Designing a nanobody against a bacterial 2'-5' RNA ligase

Target, the 2'-5' RNA ligase: MFSDFLDLDATYPAELRDFREWHKGTPYFGFWAVEVSNPACLNKIEMYQEHLSDELHGGYARQPHITLAPAGLLADNHLPRDSVARQVEQLKKRSFRAFPLQLSGCNSFAVCPYLQIRDPLGNLDHIRECLGSIAEADNASGYTPHVTLGFYNQAYNPADIVEKIAEIRSYDISFMATEIVFAQYETRDVQGPYQVLHRIRLSSPDA

Starting nanobody, numbered sequentially along the chain: QVQLVESGGGLVQPGRSLRLSCAASGYINSFSLLAWYRQAPGKQRELVASILGPTFREYADSVKGRFTISRDNGKNTVYLQMNSLKPEDTAVYYCNVFGVKYWGQGTQVTVSS

The predicted pose of the binder on its target:
Amino acid sequence: MFSDFLDLDATYPAELRDFREWHKGTPYFGFWAVEVSNPACLNKIEMYQEHLSDELHGGYARQPHITLAPAGLLADNHLPRDSVARQVEQLKKRSFRAFPLQLSGCNSFAVCPYLQIRDPLGNLDHIRECLGSIAEADNASGYTPHVTLGFYNQAYNPADIVEKIAEIRSYDISFMATEIVFAQYETRDVQGPYQVLHRIRLSSPDA
Amino acid sequence: QVQLVESGGGLVQPGRSLRLSCAASGYINSFSLLAWYRQAPGKQRELVASILGPTFREYADSVKGRFTISRDNGKNTVYLQMNSLKPEDTAVYYCNVFGVKYWGQGTQVTVSS
Repeated sequence: MFSDFLDLDATYPAELRDFREWHKGTPYFGFWAVEVSNPACLNKIEMYQEHLSDELHGGYARQPHITLAPAGLLADNHLPRDSVARQVEQLKKRSFRAFPLQLSGCNSFAVCPYLQIRDPLGNLDHIRECLGSIAEADNASGYTPHVTLGFYNQAYNPADIVEKIAEIRSYDISFMATEIVFAQYETRDVQGPYQVLHRIRLSSPDA
Repeated sequence: QVQLVESGGGLVQPGRSLRLSCAASGYINSFSLLAWYRQAPGKQRELVASILGPTFREYADSVKGRFTISRDNGKNTVYLQMNSLKPEDTAVYYCNVFGVKYWGQGTQVTVSS
């Protein structure tokens, strides 16, 4: 369950600053995601955020979501808006159906704890493969679907974090993914909210 | 305690190549922005190259066309291929998960005749 995380010497504290050397003045970064709006899921996310609040930076404002793929800095010399619009239209033509997901137990990356997403039918990977084809990118490997809870404020012993996570009984929540979104966030605020630019409604499953 | 280990530096003549490696230990999300920075004596640390997911690569203007960042999905390793090296590329090179406060020891690259 935590084998990779427990191999760390310590968690990585996030630096909360404007990374101008990265974005070079480009104000928005774009990405593809599934939003998490199911009320029971939101309650579980908030419960873990509160439980870990001493270990996480305050001010985490990015709304609950499952990242499908990063896309790029939104600028004519990186990822132009007309390229995004074309990609959205191509993705709509695939006519993906709404599909079930599960919000599962808490785990952690080096920089952030997260709630795991289980995808029993493999739809997230399938959508990512389609996005890769549309953007001419290989999205095939290394994907861990998750909902980020926040960013660590200091270096902590991973075993202490696991022990704290274990104070809450794990339980799964089933929900439906009904939309894919393309969203942007402000590059100057690493914890800032995202704005949805495009929504792609998934078709109802067959009865 | 940082778990990013840089290697592959050395002394080389101008025009030659080096390949730097960065072993990232622990559980690093594939959507983490990984980066190479460098710091020459008396100067501020500067971003050289960054990689995010399968498609995003960004380079400093001074290295564009000469340096290539890549990652090995199976080994949690990030590489920097440095071609056509110039004396002004002399620095200690660091890899980092973007947004992390801590830095490793780095690897020295010296380009000198």

All structures and binding effects here are computed predictions, not measurements.

1. G53F replaces the binder's CDR2 Gly53, which only grazes target Pro70. The model expects binding to fall sharply. No reliable pose emerges, so contacts cannot explain the loss, though a ring may not fit where glycine sits.

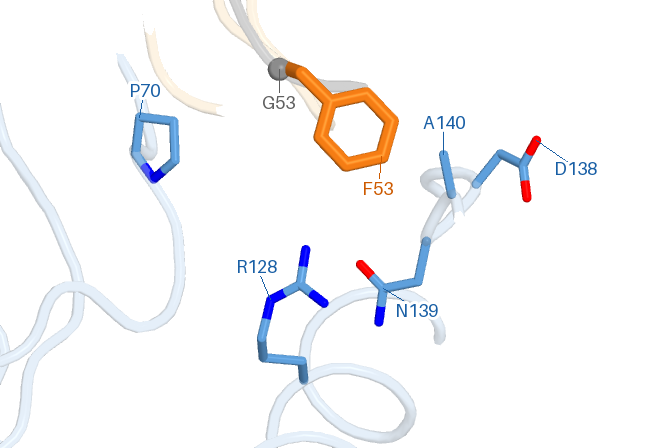
G53F near target Pro70, Arg128 and Asp138, with the old side chain gray, the new one orange and target residues blue. These views use one predicted model apiece and draw its polar contacts as dashes; some don't hold up in repeat predictions, and the text doesn't count them.

2. G26D changes CDR1 Gly26, just brushing target Asp4, and G99R changes CDR3 Gly99, whose backbone hydrogen-bonds to target Glu15. With both present, predicted binding appears diminished. Arg99 keeps that bond and reaches target Phe19 and Val190, but Asp26 brings negative charge near Asp4. Repulsion is plausible, though neither substitution is isolated.

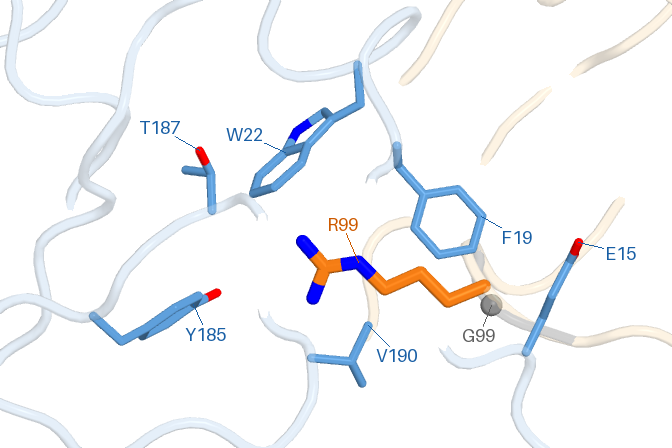
G99R with target Glu15, Phe19 and Val190.

3. V100M lengthens CDR3 Val100, which rests against target Tyr12. The predicted effect is neutral. Methionine meets the same ring, so the extra length seems to add little. The starting nanobody remains the current lead.

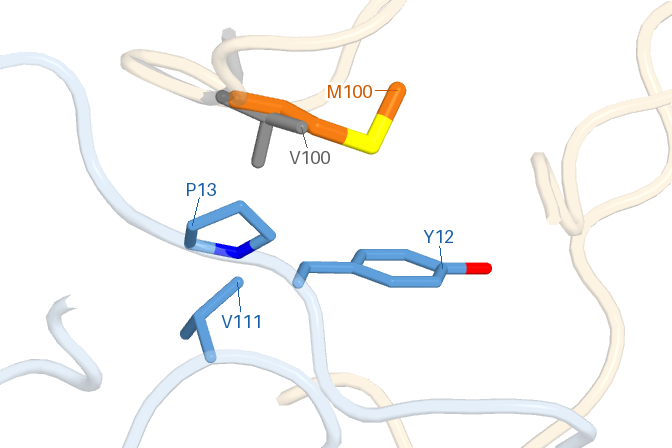
V100M with target Tyr12, Pro13 and Val111.

4. L52I alters CDR2 Leu52, which touches target Phe29 and Pro70, while G99F alters Gly99, backbone-bonded to target Glu15. The model expects binding to rise. Ile52 adds target Trp22, and Phe99 keeps the backbone bond while reaching target Phe19 and Val190. Both plausibly bury more nonpolar surface, but the credit cannot be divided. This design becomes the current lead.

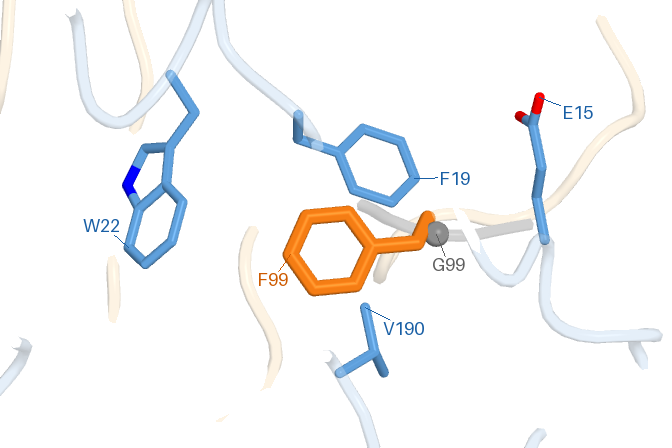
G99F with target Glu15, Phe19 and Val190.

5. F56I replaces CDR2 Phe56, which lies against target Phe29, Gly72 and Leu73. Binding appears enhanced in the prediction. Ile56 gives up Leu73 but meets target Pro70 and Ala71, suggesting that a compact, branched side chain fits this nonpolar patch better than a flat ring. F56I joins the current lead.

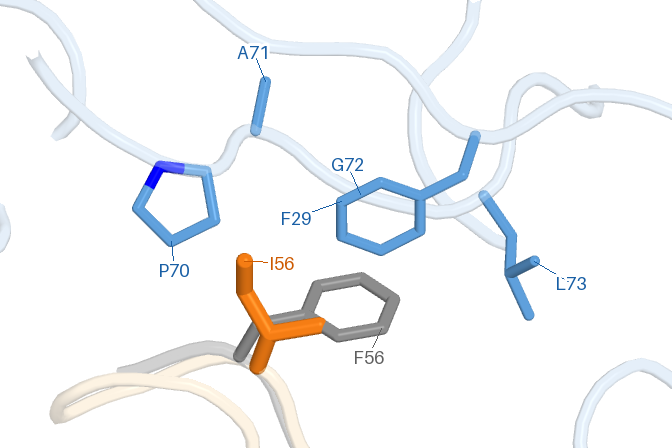
F56I with target Phe29, Pro70, Ala71, Gly72 and Leu73.

6. F31Y changes CDR1 Phe31, nestled against target Thr67 through Pro70 and Tyr143, and I52N changes Ile52, which touches target Trp22, Phe29 and Pro70. The predicted effect is detrimental. Tyr31 hydrogen-bonds to target His146 but loses Leu68 and Ala69, while Asn52 loses Trp22. Polar groups are costly to bury, and either substitution could be responsible.

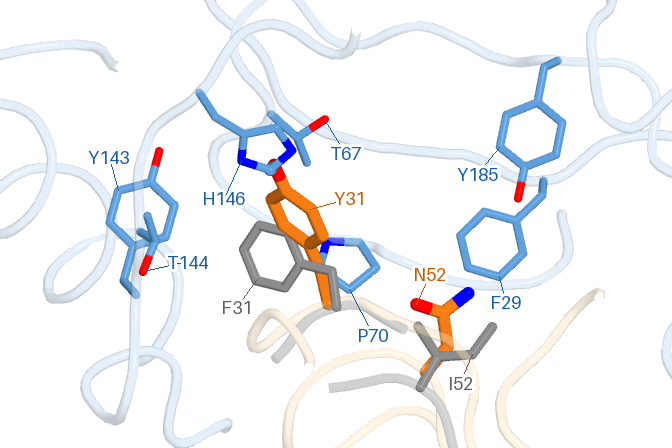
F31Y and I52N with target Phe29, Thr67, Pro70, Tyr143 and His146.

7. E58N replaces CDR2 Glu58, which touches target Leu73 and hydrogen-bonds to target His78. F98L replaces CDR3 Phe98, here against target Val111. The model expects binding to hold. Asn58 bonds instead to the backbone of target Trp22, and Leu98 meets target Phe19 and Trp22, apparently an even exchange.

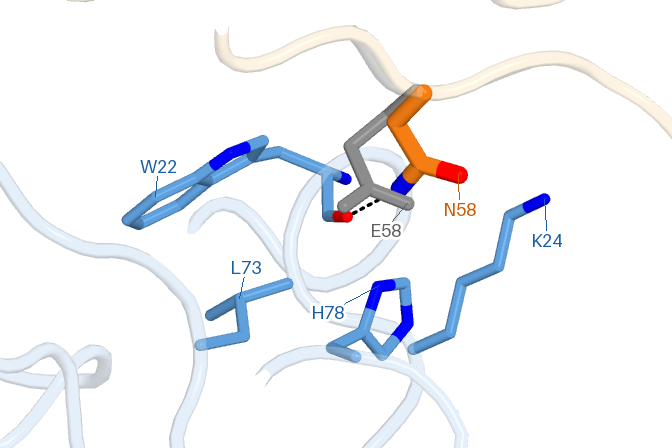
E58N with target Trp22, Lys24, Leu73 and His78.

8. S50G strips the side chain from CDR2 Ser50, which lightly touches target Trp22. Predicted binding appears unaffected. Gly50 has no persistent partner, and binder Leu47 also slips off Trp22, so the serine probably contributes little.

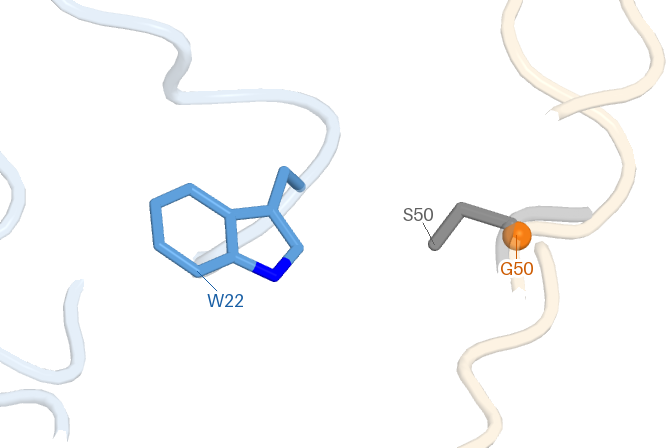
S50G beside target Trp22.

9. G26F enlarges Gly26, which skims target Asp4 and Leu8, and I56T changes Ile56, seated against target Phe29 and Pro70 through Gly72. The computed effect is unfavorable. Phe26 reaches target Leu8, Tyr12 and Ala110. Thr56 hydrogen-bonds to the Ala71 backbone but loses Pro70 and Gly72. The cost could come from lost nonpolar contact at 56 or from replacing the flexible glycine.

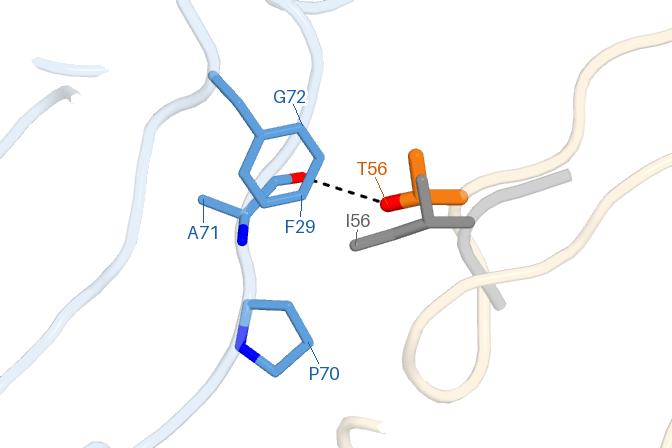
I56T with target Phe29, Pro70, Ala71 and Gly72.

10. K101S shortens CDR3 Lys101, which touches target Glu15 and shares a backbone hydrogen bond with target Pro13. The model expects binding to hold. Ser101 only grazes those residues, suggesting that the lysine's contacts are dispensable. The current lead still comes from design 5.

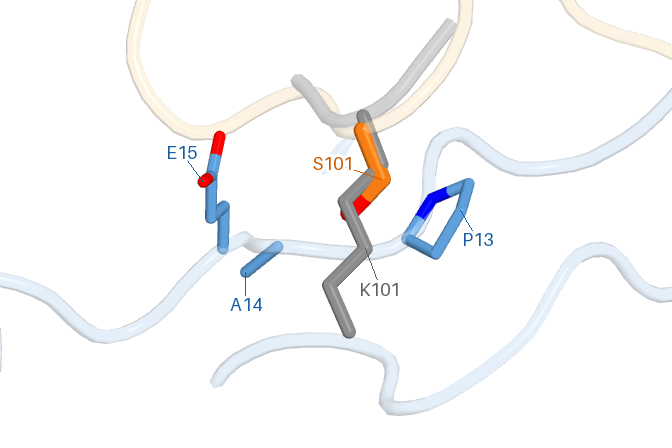
K101S with target Pro13, Ala14 and Glu15.

11. P54G replaces CDR2 Pro54, which leans on target Asp138. Binding appears enhanced in the model. Gly54 makes a backbone hydrogen bond to Asp138, although binder Ser30 loses its bond to target Gly142. Proline lacks a backbone NH and stiffens a loop, so glycine probably supplies both a donor and the freedom to aim it. P54G joins the current lead.

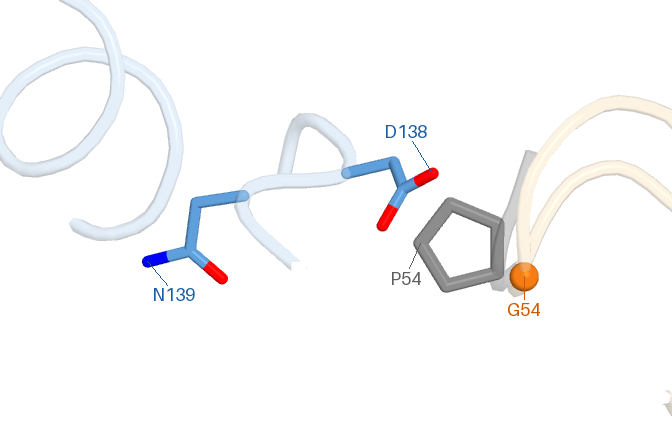
P54G with target Asp138 and Asn139.

12. V100T changes Val100, against target Tyr12, and K101S changes Lys101, which runs along target Pro13 through Glu15. The predicted effect is neutral. Thr100, similar in shape to valine, keeps Tyr12 and adds target Val111, while Ser101 makes only faint contact. This stretch seems to tolerate small polar residues.

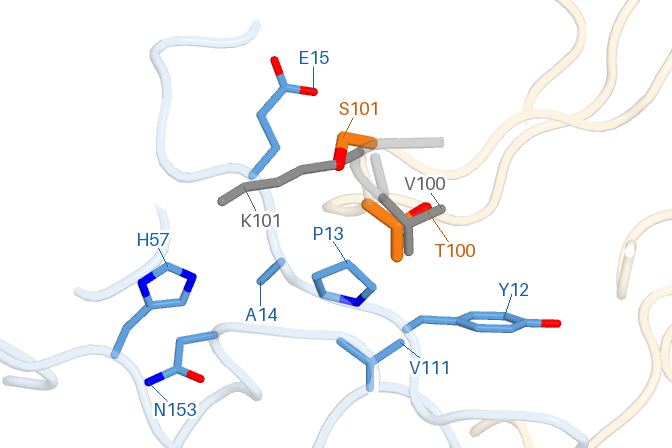
V100T and K101S with target Tyr12, Pro13, Glu15 and Val111.

13. G53F returns in the current lead, where Gly53 just brushes target Asp138. The model expects binding to fall steeply. Phe53 contacts target Asp138 and Asn139, but binder Gly54 loses its hydrogen bond. Since design 1 suffers even with Pro54, the broader problem is probably that this loop needs glycine's small size or backbone freedom.

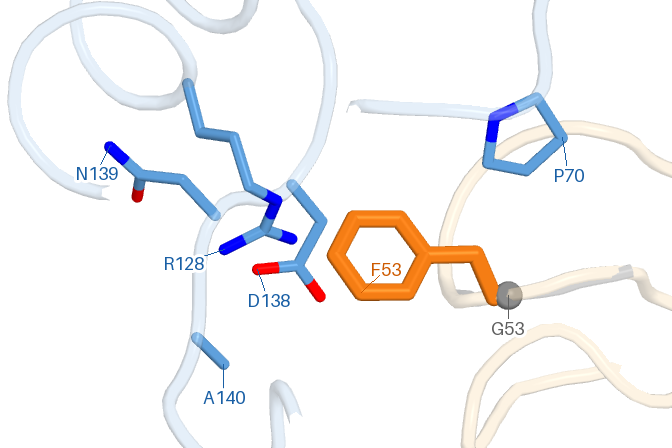
G53F with target Arg128, Asp138 and Asn139.

14. G53F and K101S together replace Gly53, close to target Asp138, and Lys101, along target Pro13 through Glu15. Predicted binding appears diminished. Ser101 retains the backbone bond to Pro13. Phe53 again meets target Asp138 and Asn139, while binder Gly54 loses its bond, Ile52 loses target Trp22 and Ile56 loses target Phe29. The single substitutions implicate G53F, though the contacts do not explain why this loss is milder.

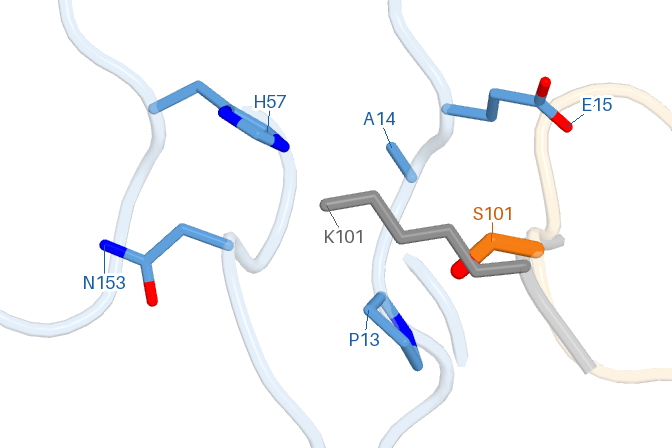
K101S with target Pro13, Ala14 and Glu15.

15. E58N and V100T change Glu58, which engages target Leu73 and His78, and Val100, against target Tyr12. The computed effect is neutral. Asn58 again bonds to the backbone of target Trp22, and Thr100 touches Tyr12 and Val111. Position 58 seems not to need a negative charge.

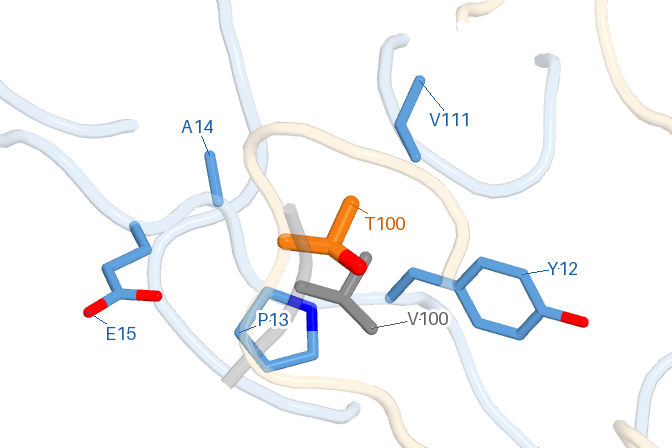
V100T with target Tyr12, Pro13 and Val111.

16. G26I replaces Gly26, now without a steady partner, and Y102F removes the hydroxyl from CDR3 Tyr102, which touches target Tyr12 and Pro13. The model expects binding to fall. Ile26 reaches target Leu8, Phe102 loses Tyr12, and binder Tyr27 loses its backbone bond to target Ala110 while gaining one to the Gly142 backbone. A side chain at 26 may shift CDR1, but Y102F could also contribute.

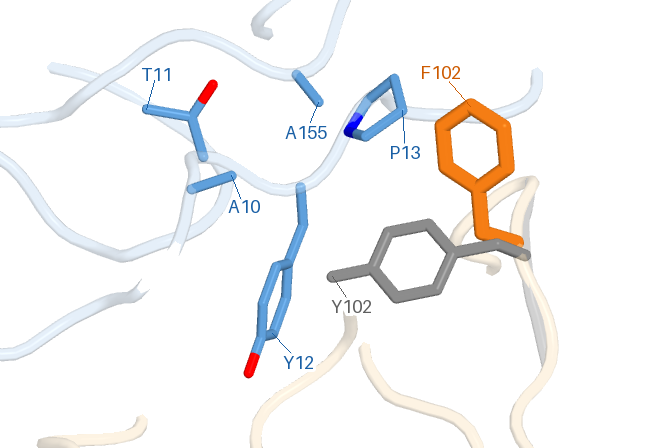
Y102F with target Thr11, Tyr12 and Pro13.

17. K101S, now alone in the current lead, replaces the lysine lying along target Pro13 through Glu15. Predicted binding appears unaffected. Ser101 makes only glancing contact, and binder Gln3 and Tyr102 both lose target Tyr12. As in design 10, this edge of the interface seems forgiving.

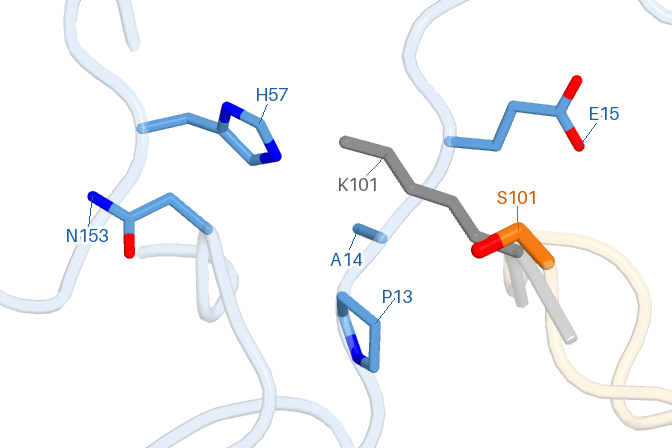
K101S with target Pro13, Ala14 and Glu15.

18. F98L changes Phe98, which has no lasting target contact here, and V100T changes Val100, against target Tyr12. The predicted effect is neutral. Leu98 meets target Phe19 and Trp22, and Thr100 adds target Val111, while binder Tyr102 loses target Pro13. Added contacts evidently need not improve a design.

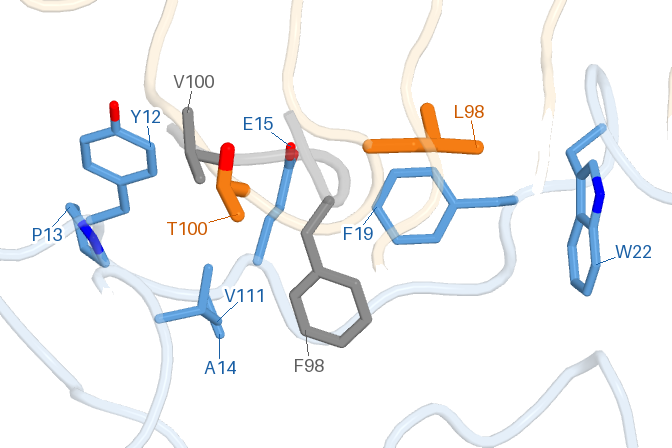
F98L and V100T with target Tyr12, Phe19, Trp22 and Val111.

The best overall is design 11, carrying L52I, P54G, F56I and G99F. It has a confidently modelled interface and is predicted to bind far better than the start.

Final nanobody: QVQLVESGGGLVQPGRSLRLSCAASGYINSFSLLAWYRQAPGKQRELVASIIGGTIREYADSVKGRFTISRDNGKNTVYLQMNSLKPEDTAVYYCNVFFVKYWGQGTQVTVSS

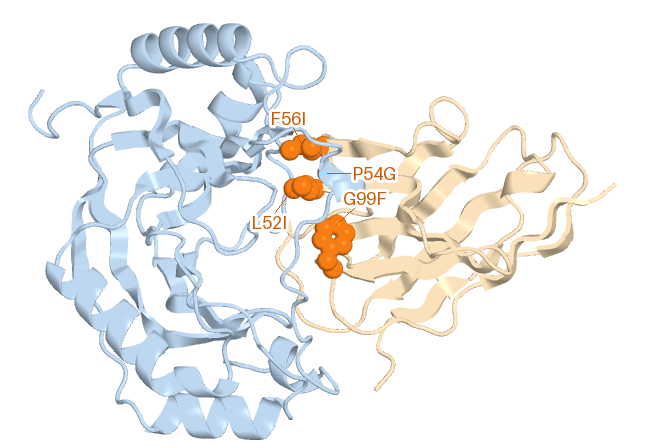
The final complex, with the target pale blue, the binder pale orange and side chains that differ from the start as orange spheres.

For this target, the predictions favor a nonpolar core. Binder Ile52 and Ile56 cover target Phe29 and Pro70, with Ile52 also reaching Trp22, and binder Phe31 sits against target Thr67 through Pro70 and Tyr143. Between the isoleucines, they favor glycine at both 53 and 54, the latter hydrogen-bonding to target Asp138. In CDR3, they favor Phe99 against target Phe19, with its backbone bonded to Glu15, although its benefit is seen only alongside L52I. Binder positions 50, 58, 98, 100 and 101 tolerate the substitutions tried without predicted gain.

The clearest thing to avoid is a bulky ring at 53. On the weaker evidence of paired substitutions, the predictions also favor keeping Gly26 and Tyr102, keeping negative charge away from target Asp4, and avoiding polar replacements at 31, 52 and 56, even when they offer a new hydrogen bond.